Student: The target is a putative pre-16S rRNA nuclease from Bacteroidota: MARILAIDYGTKRCGIAVTDPLQIIAGGLTTVPTAELLPFLENYLAEEAVETIVVGQPFHLDGTPAQLTPQIRGLVRQLKRRFPQVHIALQDERLSSEEAKKVILASGAKKKKRRDKALVDKVSAAIILQDYLTTLRNEP

The starting binder is a nanobody: EVQLVESGGGLVQPGRSLTLSCAASGFTVSSSTMGWYRQAPGKQRELVAALKDDRIRYADSVKGRFTISRDNAKNSIYLQMNSLRPEDTALYYCAAHTYLELLTYWGQGTQVTVSS

Structure prediction before any mutation:
Amino acid sequence: MARILAIDYGTKRCGIAVTDPLQIIAGGLTTVPTAELLPFLENYLAEEAVETIVVGQPFHLDGTPAQLTPQIRGLVRQLKRRFPQVHIALQDERLSSEEAKKVILASGAKKKKRRDKALVDKVSAAIILQDYLTTLRNEP
Amino acid sequence: EVQLVESGGGLVQPGRSLTLSCAASGFTVSSSTMGWYRQAPGKQRELVAALKDDRIRYADSVKGRFTISRDNAKNSIYLQMNSLRPEDTALYYCAAHTYLELLTYWGQGTQVTVSS
Repeated sequence: MARILAIDYGTKRCGIAVTDPLQIIAGGLTTVPTAELLPFLENYLAEEAVETIVVGQPFHLDGTPAQLTPQIRGLVRQLKRRFPQVHIALQDERLSSEEAKKVILASGAKKKKRRDKALVDKVSAAIILQDYLTTLRNEP
Repeated sequence: EVQLVESGGGLVQPGRSLTLSCAASGFTVSSSTMGWYRQAPGKQRELVAALKDDRIRYADSVKGRFTISRDNAKNSIYLQMNSLRPEDTALYYCAAHTYLELLTYWGQGTQVTVSS
């Protein structure tokens, strides 16, 4: 088996989460500036076996796709071009940032750490990844 | 205070069995993702077996020989290692991954040496 990697794509920063090679332990890896996302992935995939990249797709609170959907489509096209042997999946996630803040609070993190946007972003990516793994677990 | 204490390592001949134990305190093993890792000299630490809720996974090198289990009453996990081989020689660690893997706690390790 190979790792699964998830991206919480943002206009300024991207949160990154990965699984272990057995695809059972899934946690935040890092946060990168959006302009550095593809170089980061090229370096990571050169050293680590990744079979699937999951891209989170945000929605408005009413459940409609956010204005960022064309940007996500462009990212997916770039990923397929750059990494043709890697499966690219979308995970529909609402409010993953709010869930990340709750997890960080529950962990006992102090006020400054709870407001760290990079920490929130990578934990958001971990939530996306955990939700994707749950979907795979429940497929007939 | 979170603690993980491994025990049960030792020197054994090839083909024999060992059971490793990991006693946990300061958290509940049933609510965490638990793993057994090993590190042989000169090699990177590798995940050998993992348990999350009802899901269990093993590294290919140990499938059919090793079994991970959990005892909620004793707040412990175990690794039953059968048909041991010299290449299983390593320092074995218990690990707990908590809060969506934001925090990882490690034990100190227990040595397993398989040699004639």

How does it sit on the target?

Tutor: That is uncertain, because the prediction does not settle on a reliable placement. Every structure and outcome here comes from computation rather than measurement. Residues are numbered sequentially along each chain, not by an antibody scheme, and each round is compared with the baseline, the best design so far.

Student: I'm thinking about K52→V in the binder's CDR2. Is it worth it?

Tutor: Probably not; binding is predicted to fall. A long, positive side chain becomes short and nonpolar, but neither version is placed reliably enough to say why that matters.

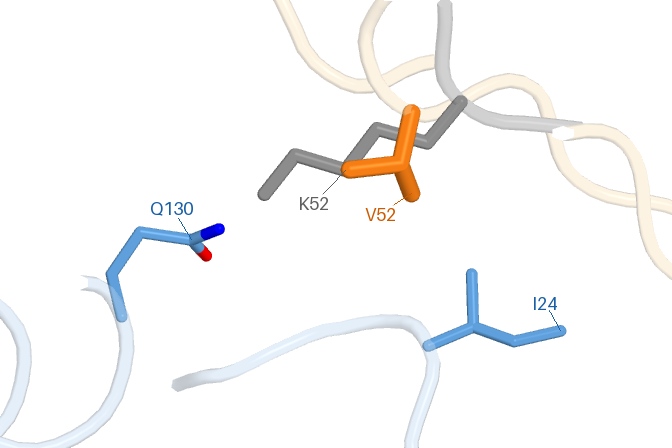
K52→V near target I24 and Q130, with the old side chain gray, the new one orange and target residues blue. These views use one predicted model apiece and draw its polar contacts as dashes; the text counts only contacts that most of the models share.

Student: What would you expect Y99→W, in CDR3, to do to binding?

Tutor: I'd expect it to weaken binding. Tryptophan is still aromatic, but is bulkier and lacks the hydroxyl. The pose stays unresolved, so no contact can be blamed.

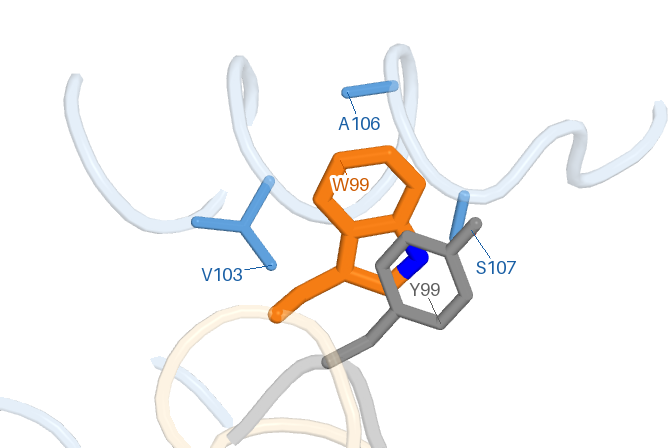
Y99→W with target V103, A106 and S107.

Student: Does A50→M, in CDR2, compromise recognition of the target?

Tutor: Yes, predicted recognition suffers. There may be little room for more than alanine's methyl group, though without a dependable pose that is a guess.

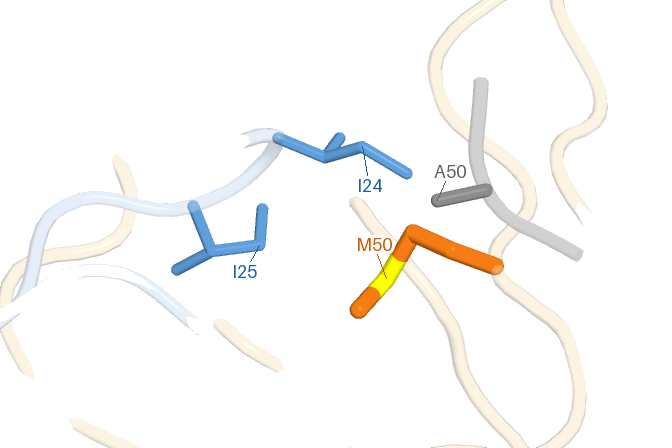
A50→M with target I24 and I25.

Student: Good or bad for binding: Y99→R?

Tutor: Bad, by the prediction. An aromatic ring gives way to a flexible, charged chain, and the binder's position remains unclear.

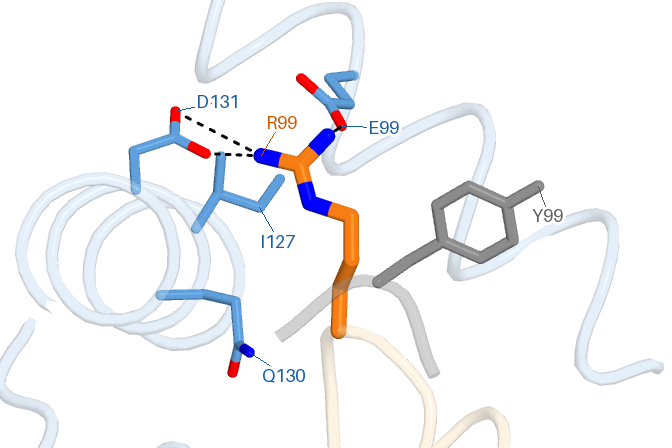
Y99→R with target E99, I127, Q130 and D131, the old binder overlaid on the new pose.

Student: Does L100→H, in CDR3, leave affinity intact?

Tutor: No, predicted affinity drops. Histidine is more polar than leucine and differently shaped, but there are no trustworthy contacts to compare.

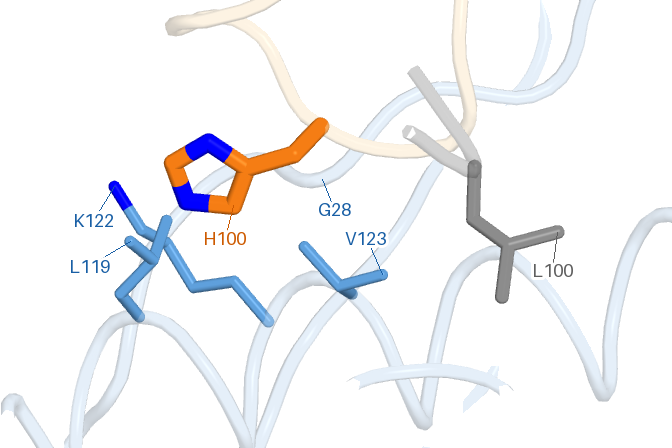
L100→H with target G28, L119, K122 and V123, the old binder overlaid on the new pose.

Student: Is A50→E worth making?

Tutor: Probably not; a loss of binding is predicted. The placement is still uncertain. Methionine and glutamate both fare worse than alanine, which suggests that size matters whatever the charge.

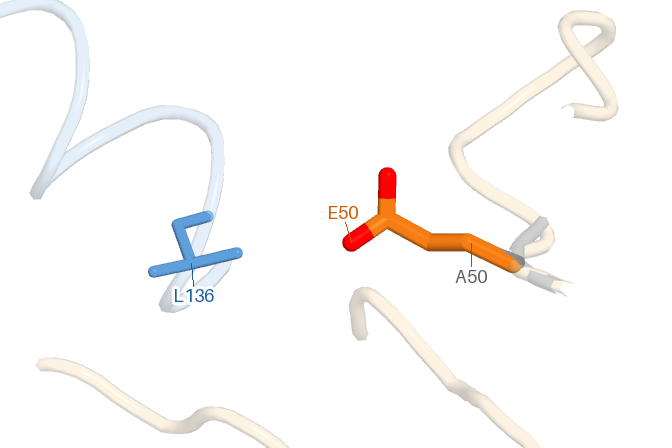
A50→E with target L136, the old binder overlaid on the new pose.

Student: What should L102→K, in CDR3, do to binding strength?

Tutor: It is expected to weaken it. A charge replaces a nonpolar group, although neither pose is firm enough to explain the loss. The starting design remains the baseline.

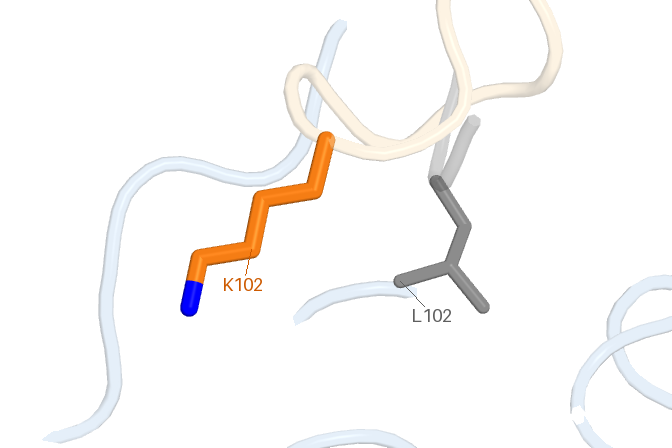
L102→K, the old binder overlaid on the new pose, with no target residue near enough to draw.

Student: Does R55→Y, in CDR2, compromise recognition?

Tutor: No, predicted recognition improves. The binder now takes a credible pose, with Y55 lying against target I24 and R137. A tyrosine ring can pack on both isoleucine and arginine, whereas the old arginine may have been repelled by R137. This replacement enters the baseline.

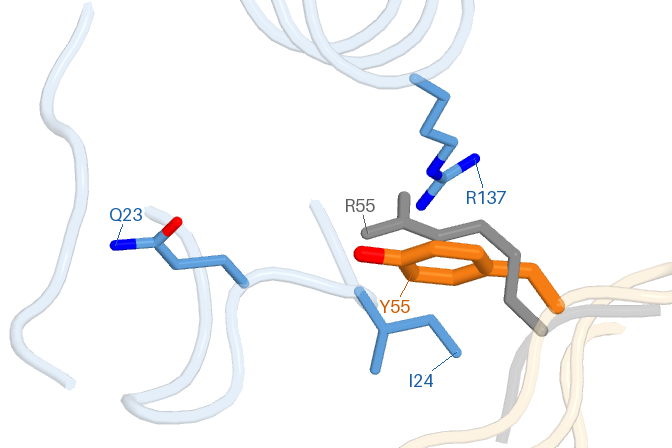
R55→Y with target Q23, I24 and R137.

Student: Is Y99→L good or bad for binding?

Tutor: It is predicted to be bad. Binder Y99 rests on V103, A106 and S107 in a target helix and hydrogen-bonds to the backbone of A106. Leucine touches the same residues, but its side chain cannot make that bond, which plausibly explains the loss.

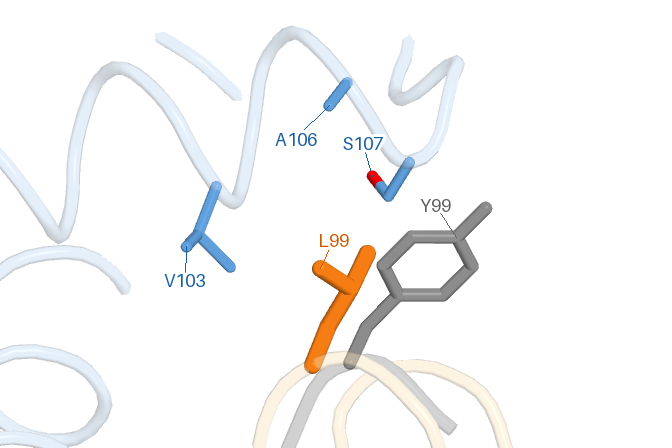
Y99→L with target V103, A106 and S107.

Student: Does E101→A, in CDR3, leave affinity unchanged?

Tutor: No, predicted affinity actually increases. The glutamate presses against target I25 and G27, while alanine only grazes I25, A26 and G27. That patch offers no positive partner, so removing the charge probably spares the cost of stripping water from it. The baseline now carries R55→Y + E101→A.

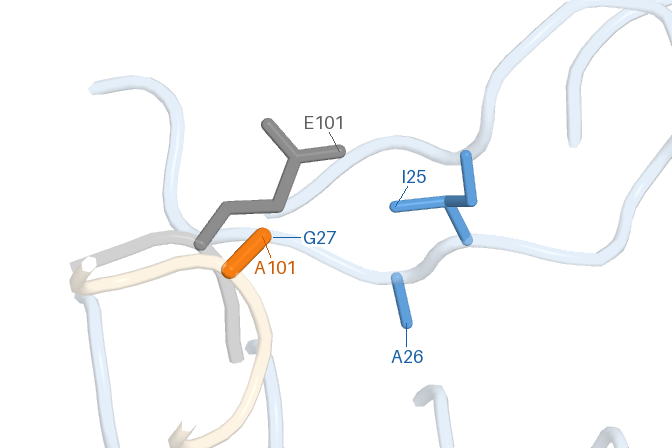
E101→A with target I25, A26 and G27.

Student: Would R57→H, in CDR2, be worthwhile?

Tutor: Probably not; binding is predicted to fall sharply. Binder R57 lies against M1 and L22 in the target's loops, and with histidine the pose becomes unreliable. The shorter side chain may lack the necessary reach.

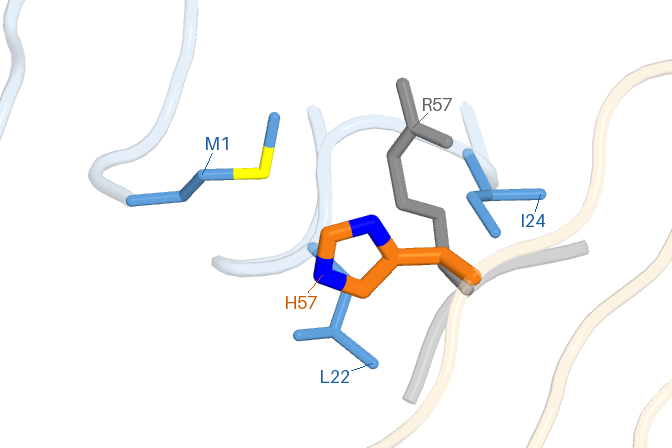
R57→H with target M1, L22 and I24.

Student: What do you expect from R57→F?

Tutor: Much weaker binding is predicted. Phenylalanine might seem suited to the arginine's nonpolar neighbors, target M1 and L22, yet the binder again loses its clear placement. Hydrophobicity alone is apparently not enough.

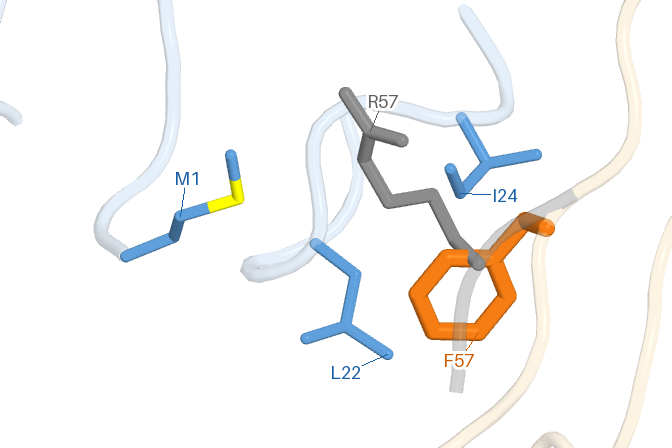
R57→F with target M1, L22 and I24.

Student: Does T33→A, in CDR1, harm recognition?

Tutor: No, modelled recognition improves. Both threonine and alanine sit against target I25, and binder K52 loses its contact with target I24, so the contacts do not explain the gain. A small side chain without a hydroxyl may simply fit better beside isoleucine. The replacement joins the baseline.

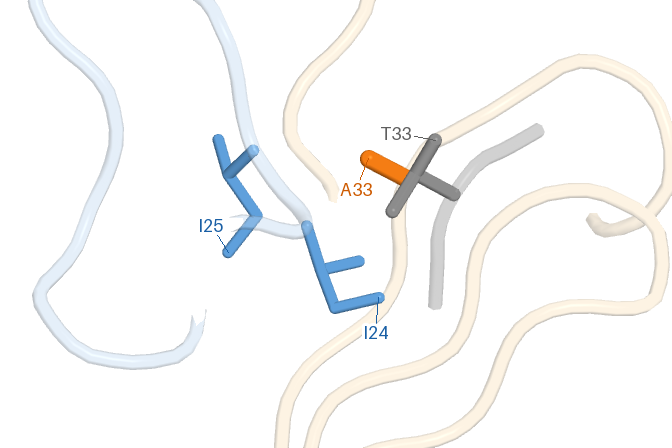
T33→A with target I24 and I25.

Student: Good or bad: Y99→V?

Tutor: Very bad for predicted binding. In this baseline, the tyrosine contacts target A106 and S107 and keeps its hydrogen bond to the A106 backbone. Valine reaches only target V103. Losing that packing as well as the bond probably accounts for the large drop.

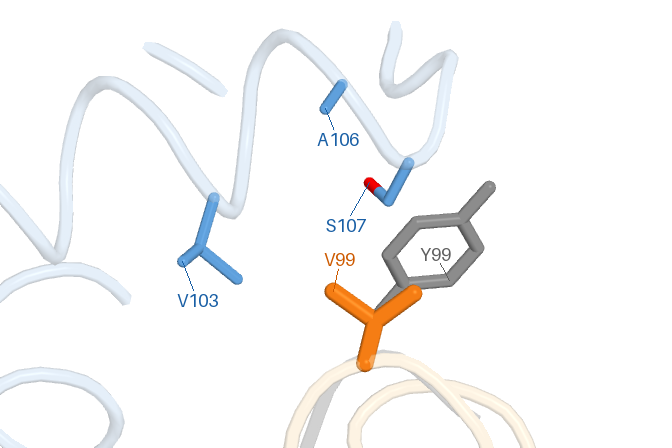
Y99→V with target V103, A106 and S107.

Student: Does affinity hold up with L102→R?

Tutor: No, computed affinity drops steeply. Binder L102 sits against I104 in a target helix, and with arginine no dependable pose remains. Together with the lysine result, this suggests that a long, positive side chain is a poor partner for that nonpolar spot.

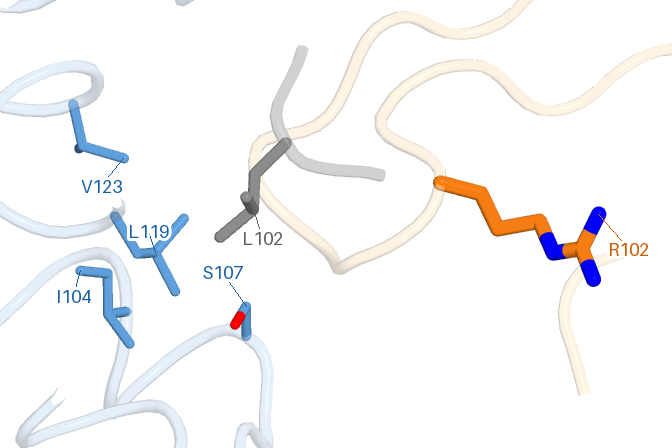
L102→R with target I104, S107, L119 and V123, the variant overlaid on the earlier design's pose.

Student: How about L100→A? Is it worth it?

Tutor: Probably not; binding is predicted to decline. The leucine nestles against A126, I127 and Q130 in a target helix, while alanine merely brushes these and nearby residues, probably leaving the space underfilled. Elsewhere, target I25 gains contact with binder framework residue L47 and loses it with binder A33.

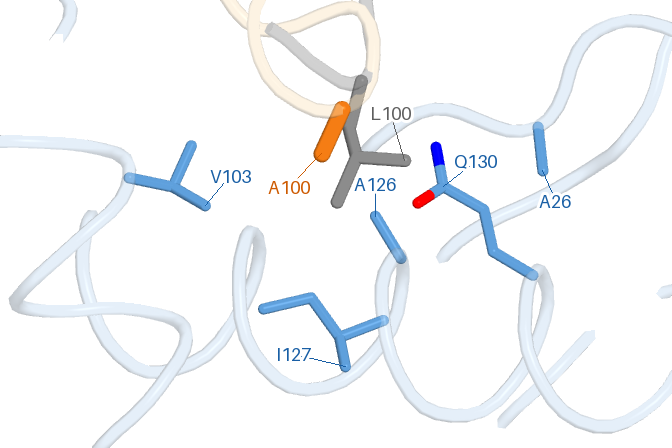
L100→A with target A26, V103, A126, I127 and Q130.

Student: What would R57→L do to binding strength?

Tutor: It is expected to weaken it greatly. In this baseline the arginine lies along target L22 and I24, and with leucine the placement turns uncertain. Since histidine and phenylalanine also fare badly, arginine's length, charge or both may matter, though the contacts show no charged partner.

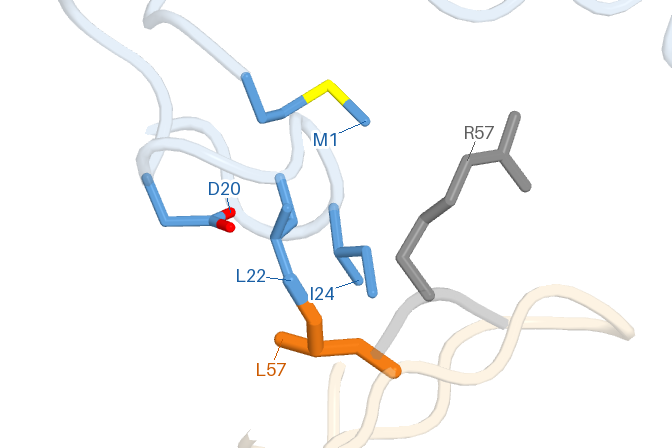
R57→L with target M1, D20, L22 and I24.

Student: Which design comes out best overall?

Tutor: The one carrying T33→A + R55→Y + E101→A. Its predicted binding is far better than that of the start, and its modelled interface is moderately confident.

Its sequence is: EVQLVESGGGLVQPGRSLTLSCAASGFTVSSSAMGWYRQAPGKQRELVAALKDDYIRYADSVKGRFTISRDNAKNSIYLQMNSLRPEDTALYYCAAHTYLALLTYWGQGTQVTVSS

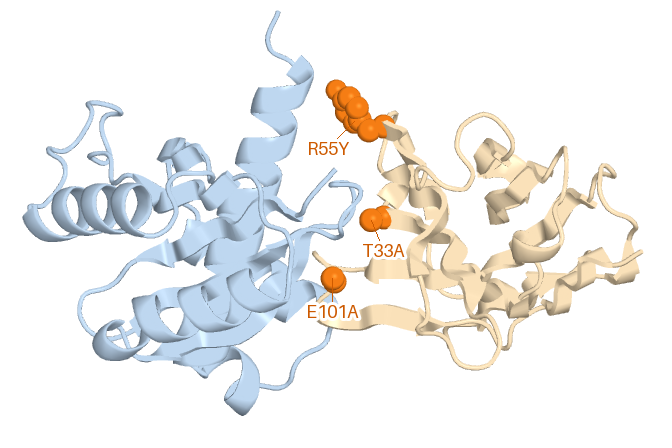
The whole final complex, with the target pale blue, the binder pale orange and side chains that differ from the start as orange spheres.

Student: So what does this target want from a binder?

Tutor: The predictions favor mostly nonpolar packing against a target loop and the nearby helices. On the loop, binder A33 and H97 meet target I25, binder A50 meets I24, and binder L47 meets D20 and L22. Small side chains are preferred at binder positions 33 and 50. Position 57 strongly favors arginine, lying on target L22 and I24, and position 55 favors tyrosine, beside target R137.

On the helices, CDR3 carries most of the interface. The predictions favor tyrosine at 99 for its hydrogen bond to target A106, leucine at 100 against target A126, I127 and Q130, and leucine at 102 against target I104. Binder L103 also touches target S107, though no replacement tests it.

They disfavor enlarging binder position 50, putting valine at 52, replacing R57 or Y99, making 100 smaller or more polar, and placing a positive charge at 102. At 101 they prefer alanine to glutamate despite its lighter touch, which suggests that closer contact helps only when the chemistry suits the surface.